Minibinder substitutions against NusG

The target is the bacterial transcription termination/antitermination protein NusG.

Target sequence: MGLMWYVLRVQSSREEKIQENLQKRVKSHGLETLFGRMVIPTETVQEIKGGKKRERTRKVYPGYLYLEIDTIEDQEDNADQRYKINGQAYHLIRETPGVGDFVGDRDKPVPMSDDDVRKILKISEPKPEGEEKEVKIDFKKGDAVKIKDGPFDGFEGNVEDVDTEQGKVKVIVTIFGRATPVWLEYWQVEHG

Starting binder sequence: SREEEIRRIYRKNERRFNAMYDKYMRRMSEPGLSPEERDRLFEAKEREMMKLLAEYKRELREVQ

Computed backbone of the complex, before any changes:
Amino acid sequence: MGLMWYVLRVQSSREEKIQENLQKRVKSHGLETLFGRMVIPTETVQEIKGGKKRERTRKVYPGYLYLEIDTIEDQEDNADQRYKINGQAYHLIRETPGVGDFVGDRDKPVPMSDDDVRKILKISEPKPEGEEKEVKIDFKKGDAVKIKDGPFDGFEGNVEDVDTEQGKVKVIVTIFGRATPVWLEYWQVEHG
Amino acid sequence: SREEEIRRIYRKNERRFNAMYDKYMRRMSEPGLSPEERDRLFEAKEREMMKLLAEYKRELREVQ
């Protein structure tokens, strides 16, 4: 038994509200010992607005909440689910408005690997004093870009539209000679 | 040769991609399509496109 990290799908644009509601419900139900940290990975980017440089936070993975939950190892031979979330914690989460499914295999939550946990925690923590912050430049319509992740990895295109609220970029990608519009996550694209 | 095999894989997947693309463009051009129907077609197109590109990349990896 112990806390393990899980990925929970939540209603996009309500991640912080849902996190707050979960934390309140955990406390009101006396289940604090079944939960650890809850994280919404964000990054700091710099933008220029009105001729003035300012910092802005952006969700790296919109629509997801990452959290530690008490987990029971099940050693049954059927191997369908080796790790099972504590039943009280599971029901509390599923009853919270705006919560969707856990990321996992066929409706069964799968805990995150140690490598994946390290990645999301590194993104989410503030940089130590004395380190330069990584600066990300927002995409603009017309920018030449290269796709660096996902099924379109290795293709190139031009930005057609940007949805900064959802962290998505519409890119016109040339695939087998056809100009193909695709919506990509902000982090899947880089300036070409 | 390796170059000939890569070219063959490209043209095979070019035909598959174009057939898939043309199919969905025809469906999305139909008059009276609701916004919900258009969204479902777009999602289906993206799903098929992802599968096709993943297979294309796998075939290339096996040659190279």
């Amino acid at each position: 038994m112990g806390l393990m990290w899980y990925v929970l799908r939540v209603q996009s644009s309500r991640e912080e509200k849902i996190q707050e509601n979960l934390q309140k419900r955990v406390k009101s139900h006396g289940l604090e010992t079944l939960f650890g940290r809850m994280v919404i990975p964000t990054e700091t980017v710099q933008e220029i607005k009105g001729g003035k440089k300012r910092e802005r936070t952006r969700k790296v993975y919109p629509g997801y909440l990452y959290l530690e939950i008490d987990t029971i190892e099940d050693q049954e031979d059927n191997a369908d689910q080796r790790y099972k979330i504590n039943g009280q914690a599971y029901h509390l989460i599923r009853e919270t408005p705006g919560v969707g499914d856990f990321v996992g295999d066929r409706d069964k939550p799968v805990p995150m690997s140690d490598d994946d946990v390290r990645k999301i925690l590194k993104i989410s923590e503030p940089k130590p004093e004395g380190e330069e912050k990584e600066v990300k430049i927002d995409f603009k319509k017309g920018d030449a870009v290269k796709i660096k992740d996902g099924p379109f990895d290795g293709f190139e295109g031009n930005v057609e539209d940007v949805d900064t609220e959802q962290g998505k970029v519409k890119v016109i990608v040339t695939i087998f000679g056809r100009a193909t519009p695709v919506w990509l996550e902000y982090w899947q694209v880089e300036h070409g | 040769s390796r170059e000939e095999e890569i070219r063959r894989i490209y043209r095979k997947n070019e035909r598959r991609f174009n057939a898939m693309y043309d199919k969905y463009m025809r469906r999305m051009s139909e008059p009276g399509l609701s916004p919900e129907e258009r969204d479902r077609l777009f999602e289906a197109k993206e799903r098929e496109m992802m599968k096709l590109l993943a297979e294309y990349k796998r075939e290339l990896r096996e040659v190279q």

All structures and binding effects here are inferred by computation rather than observed.

Mutant 1. Due to Y21V and M49I, the predicted interaction is reinforced. Val21, in the binder's first helix, keeps tyrosine's contact with target Arg178. Ile49, in the second, stays against target Phe152 but gives up Thr180. Binder Phe42 now reaches target Pro181 and binder Glu46 hydrogen-bonds to the target backbone at Trp183, while binder Asn18 no longer lies against Arg178. The more compact side chains may let the second helix settle closer. Both go into the working design, the best so far and the basis for the next mutant.

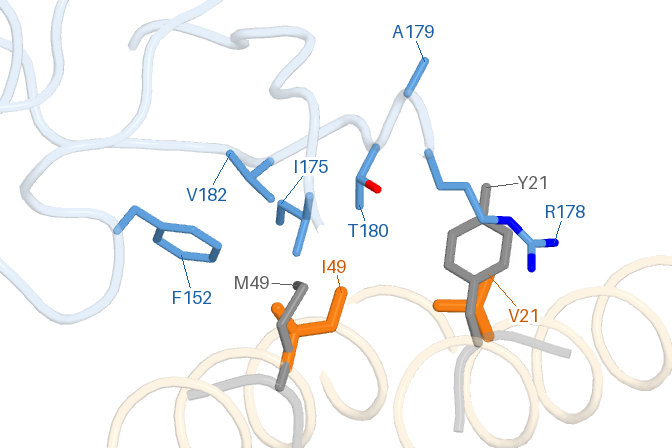
M49I and Y21V near target Phe152, Arg178 and Thr180, with old side chains gray, new ones orange and target residues blue. In every panel, a dashed line is a polar contact in that particular model; a bond that most other predictions lack is treated as absent in the text.

Mutant 2. The predicted change in binding for E46Q is a large increase. Gln46 keeps the hydrogen bond to the target's Trp183 backbone and also nestles against Phe152, Val182 and Trp183. Binder Phe42 gains target Lys170. A neutral amide is probably easier than a charged carboxylate to bury in this hydrophobic patch. E46Q joins the working design.

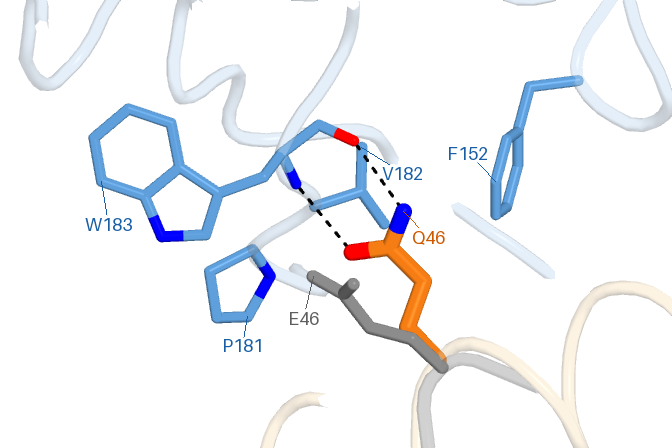
E46Q beside target Phe152, Val182 and Trp183.

Mutant 3. E14N, F17H, I49F and L53E, when placed in the working design, shift predicted binding very unfavorably. No reliable bound structure emerges, so new contacts cannot be read. Previously, binder Glu14 and Phe17 met the target's surface around Phe176, and binder Ile49 and Leu53 met target Phe152. Putting a charge in place of Leu53, which also touches target Phe155 and Ile175, is one plausible cause. The set is dropped.

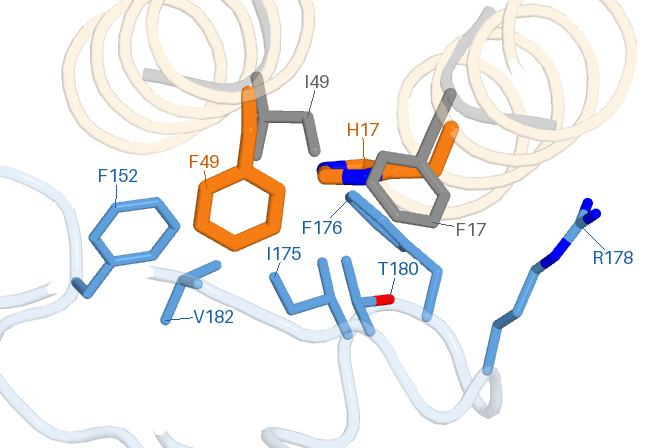
F17H and I49F, laid onto the earlier pose, near target Phe152, Ile175 and Phe176.

Mutant 4. Once Y56M is made, the predicted interaction stays about as it is in the working design. Methionine rests against target Phe176 as tyrosine does, suggesting that a ring is not essential here. Binder Leu53 gains target Pro151, while binder Tyr10 and Phe17 lose target Phe176 and Thr180, respectively. Tyr56 stays.

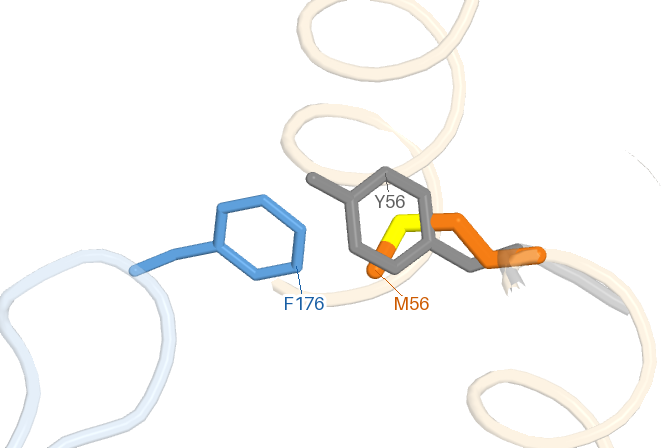
Y56M beside target Phe176.

Mutant 5. With K12E, E14Q, M50E and A54I in place, the binder is predicted to outperform the working design. Gln14 keeps its contact with target Phe176 and adds a hydrogen bond to that residue's backbone, which an amide can donate and a carboxylate cannot. Ile54 reaches target Pro151, where alanine makes no lasting contact. Glu50 covers target Pro151 and Phe152 as methionine does, and binder position 12 remains off the interface. Positions 14 and 54 are the likeliest contributors, though neither is tested alone. All four are carried forward.

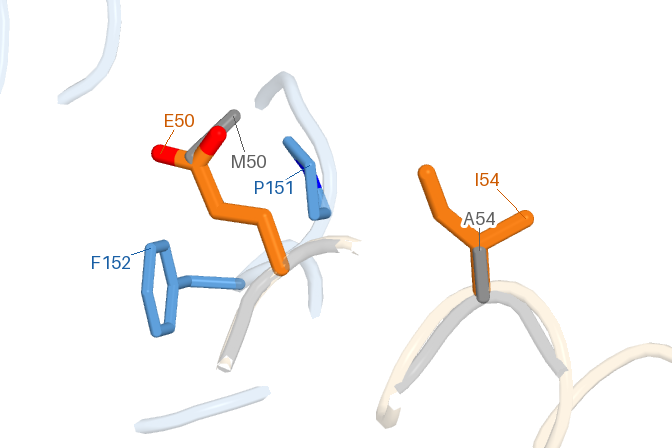
M50E and A54I beside target Pro151 and Phe152.

Mutant 6. Due to F17D and Q46V, the predicted interaction is severely undermined. Binder Phe17 spans target Ile175, Phe176, Arg178 and Thr180; aspartate keeps Phe176 and forms a salt bridge to Arg178, but binder Asp22 loses its own. Val46 only grazes target Phe152 and lacks glutamine's hydrogen bond. Binder Phe42 also leaves target Lys170 and Trp183. The new charge pair apparently cannot repay so much lost packing, and neither substitution is kept.

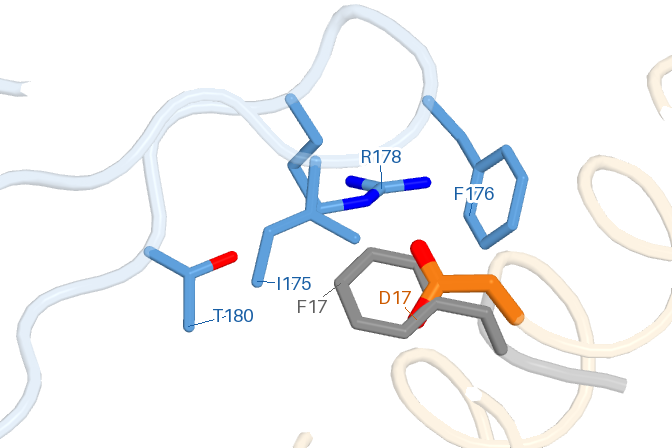
F17D among target Ile175, Phe176, Arg178 and Thr180.

Mutant 7. The predicted change in binding for N18D with Q46N is a decrease. Asp18 turns a hydrogen bond with target Arg178 into a salt bridge. Asn46, a carbon shorter than glutamine, retains only target Val182 and loses the Trp183 backbone bond. Binder Lys45 gains a hydrogen bond to the target backbone at Pro181, while binder Leu53 loses target Ile175. Reach probably matters at position 46 as much as the amide does. Both are discarded.

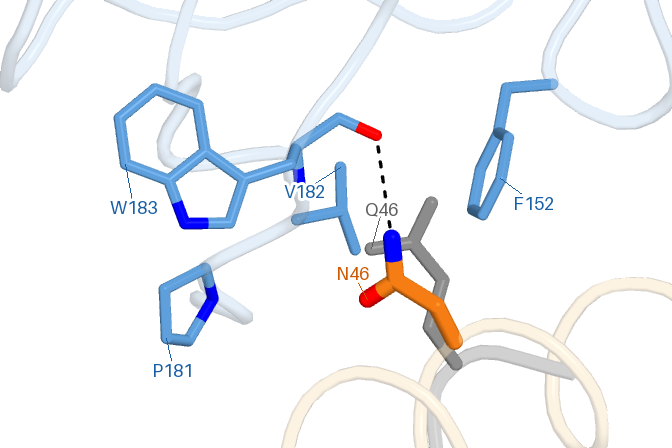
Q46N near target Phe152, Val182 and Trp183.

Mutant 8. F17L and Y56V, when placed in the working design, shift predicted binding unfavorably. Leu17 holds target Ile175 and Phe176 but misses Arg178 and Thr180. Val56 still touches Phe176, though binder Leu52 no longer does. Smaller hydrophobic side chains seem to cover this surface less fully, despite a new hydrogen bond from binder Tyr10 to the target backbone at Gly177. The pair is not adopted.

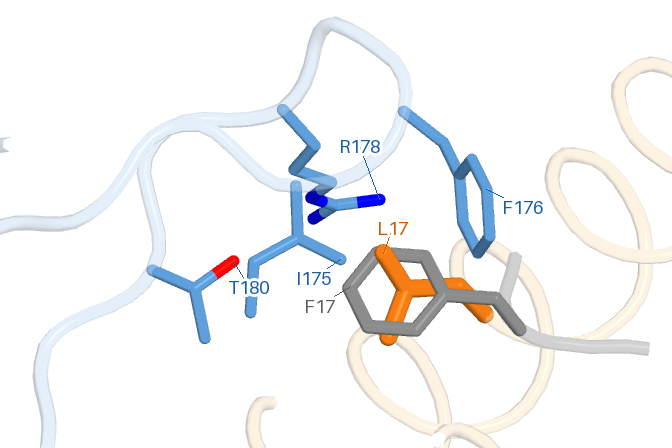
F17L near target Ile175, Phe176, Arg178 and Thr180.

Mutant 9. Once N13E, M25Y, I49L and L52V are made, the predicted interaction is weakened. Glu13 keeps asparagine's contact with target Phe176, and binder position 25 stays clear of the target. Leu49 adds target Ile175 to its Phe152 contact, but the shortened Val52 hardly reaches Phe176, and binder Phe17 loses target Thr180. These losses may outweigh the gain. None is retained.

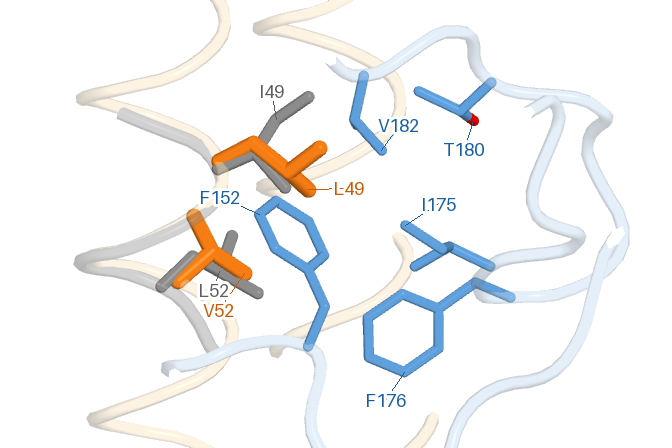
I49L and L52V near target Phe152, Ile175 and Phe176.

Mutant 10. With E59Q in place, the binder is predicted to roughly match the working design. Neither side chain, late in the second helix, has a lasting contact with the target, which probably explains why removing the charge does little. Glu59 stays.

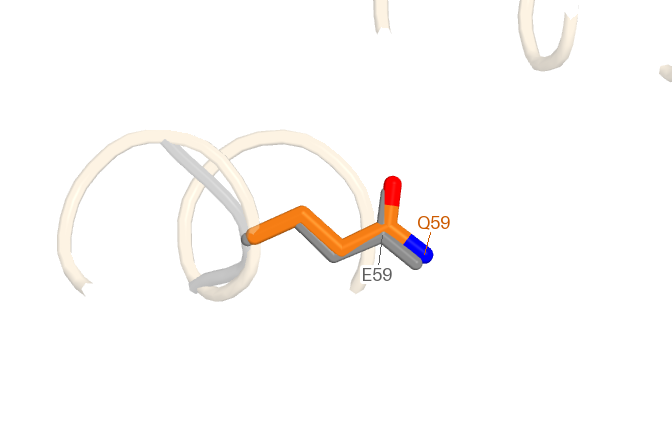
E59Q, with no target residue close enough to be drawn.

Mutant 11. Due to D22Q, M25E, F42I and E50N, the predicted interaction is badly undermined. Gln22 gives up the salt bridge to target Arg178, but Glu25 forms one instead. Ile42 loses all of phenylalanine's contacts, with target Lys170, Pro181 and Trp183. Asn50 keeps target Pro151 but not Phe152, which binder Gln46 also loses. With the charge pair replaced, lost packing along the second helix is the likelier explanation. The set is rejected.

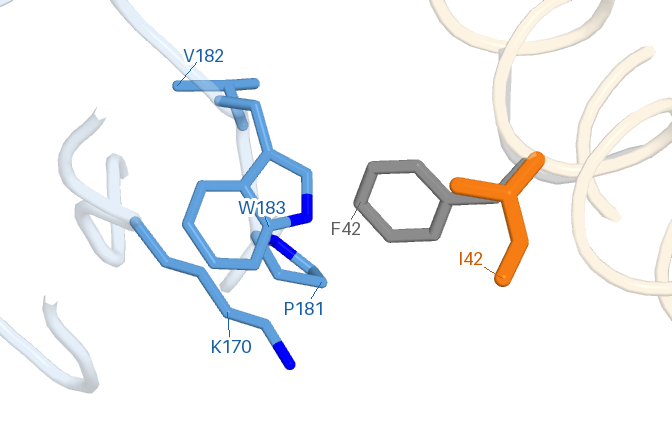
F42I near target Lys170, Pro181 and Trp183.

Mutant 12. The predicted change in binding for D22H is essentially none. Histidine only brushes target Arg178, where aspartate makes a salt bridge. That bridge therefore appears to add little, perhaps because water competes for both charges. Asp22 remains.

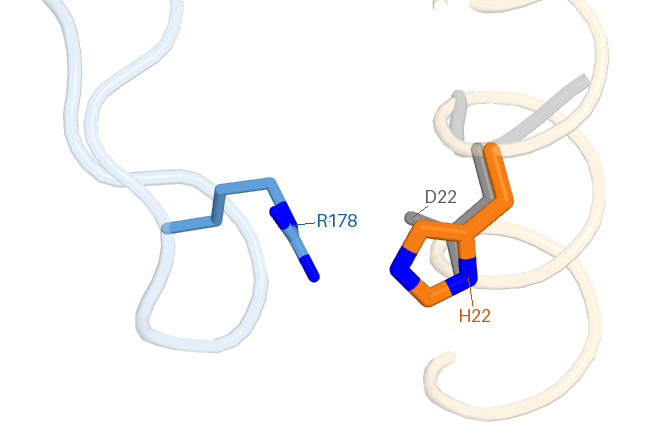
D22H near target Arg178.

Mutant 13. Y10W, D22A, Q46M and K57R, when placed in the working design, shift predicted binding sharply for the worse. Trp10 keeps target Phe176, and Arg57 preserves lysine's hydrogen bonds to the target backbone at Pro151 and Asp153. Ala22 loses target Arg178. Met46 retains glutamine's packing but cannot make its bond to the Trp183 backbone. The binder also moves on the target, with its Phe42 leaving Lys170 and its Leu53 leaving Ile175. The missing hydrogen bond may contribute, but the cause is not isolated. None is kept.

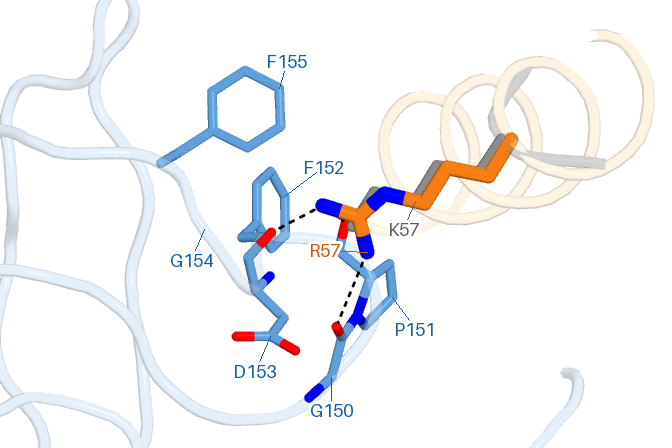
K57R, with the old binder laid onto the new pose, near target Pro151 and Asp153.

Mutant 14. Once D22Y and K57M are made, the predicted interaction is greatly weakened. Tyr22 trades the salt bridge with target Arg178 for a hydrogen bond. Met57 has no donor for the target backbone at Pro151 and Asp153 and loses contact altogether. Binder Gln14 also loses its hydrogen bond, and binder Phe17 and Gln46 each shed some packing. Since position 22 tolerates histidine, removing Lys57 is the stronger suspect. Both are dropped.

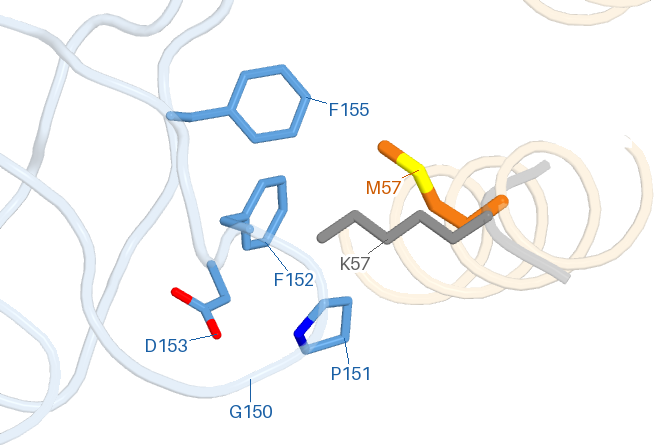
K57M near target Pro151 and Asp153.

Mutant 15. With L52I in place, the binder is predicted to perform about as well as the working design. Isoleucine only skims target Phe176, which leucine lies against. This contact seems minor, so the similar weakening in mutant 9 may not explain that result. Leu52 stays.

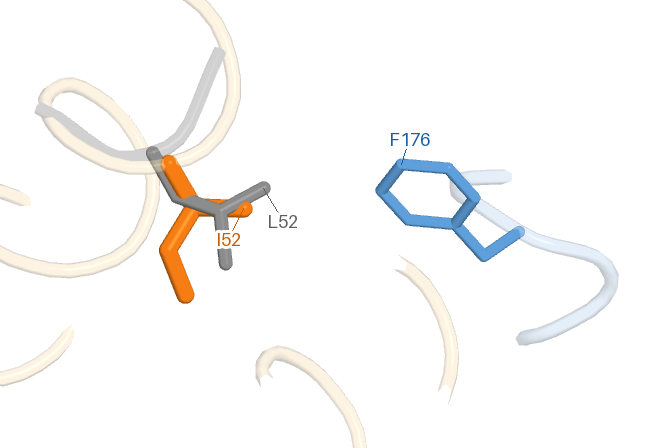
L52I near target Phe176.

Mutant 16. Due to I49F, L52W, Y56W and K57E, the predicted interaction is heavily undermined. The model finds no dependable binding position. Larger rings may crowd target Phe152 and Phe176, where binder Ile49, Leu52 and Tyr56 sit. Glutamate cannot donate the hydrogen bonds of binder Lys57, and it may repel target Asp153. All four are discarded.

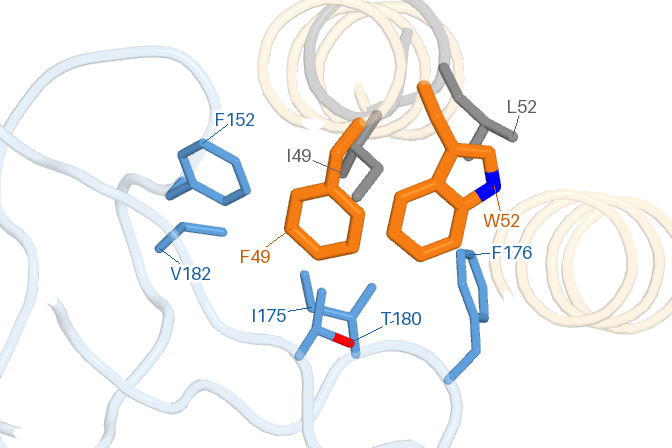
I49F and L52W, laid onto the earlier pose, near target Phe152 and Phe176.

Mutant 17. The predicted change in binding for F42G with L53K is a large decrease. Again, no trustworthy complex is obtained. Glycine removes the ring that meets target Lys170, Pro181 and Trp183 and may loosen the helix, while lysine brings a charge to the hydrophobic patch of target Phe152, Phe155 and Ile175. Either could be responsible, and neither is kept.

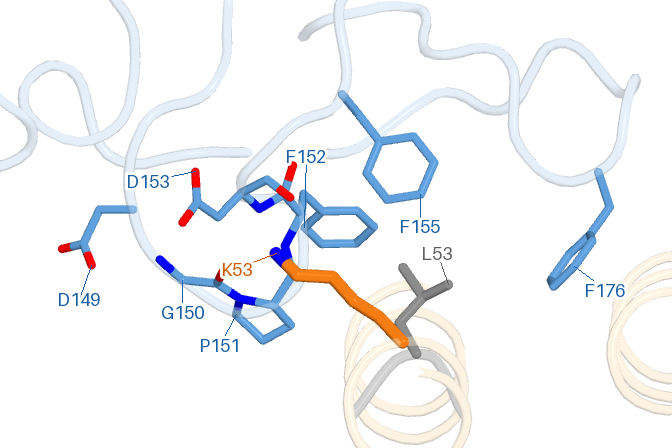
L53K, laid onto the earlier pose, near target Phe152, Phe155 and Phe176.

The best design overall is mutant 5, which carries K12E, E14Q, Y21V, E46Q, M49I, M50E and A54I. It is predicted to bind far better than the starting binder, with a confidently modelled interface.

Final binder sequence: SREEEIRRIYRENQRRFNAMVDKYMRRMSEPGLSPEERDRLFEAKQREIEKLLIEYKRELREVQ

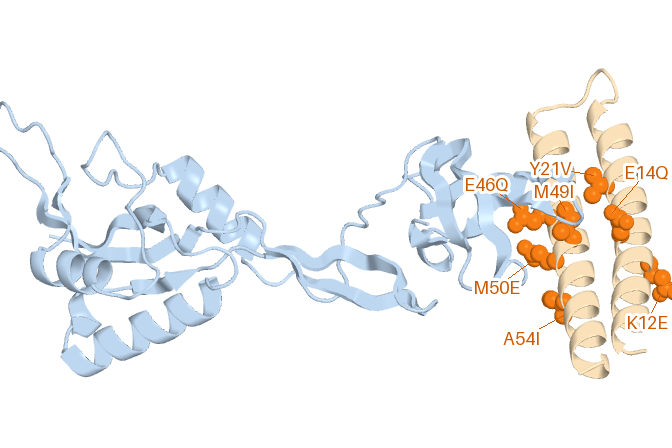
The final complex, with the target pale blue, the binder pale orange and side chains that differ from the start as orange spheres.

The predictions favor a binder that covers NusG's hydrophobic surface and hydrogen-bonds to the backbone around it. The clearest preference is at binder position 46, for a neutral side chain with glutamine's length and ability to bond to the target's Trp183 backbone. The other preferences rest mostly on combined substitutions. They point to broad aromatic rings at binder positions 17 and 42, facing target Ile175 to Thr180 and target Lys170, Pro181 and Trp183, respectively. Aliphatic side chains suit binder positions 49, 53 and 54, over target Pro151, Phe152, Phe155 and Ile175. Hydrogen-bond donors suit binder positions 14 and 57, with Gln14 meeting the target backbone at Phe176 and Lys57 meeting it at Pro151 and Asp153.

Binder positions 22, 52, 56 and 59 each tolerate the single substitution tried there. The predictions argue against charge at binder position 53, smaller side chains at 17, 42 or 46, added bulk at 49 together with other changes, loss of the donor at 57, and giving up packing in exchange for a salt bridge to target Arg178.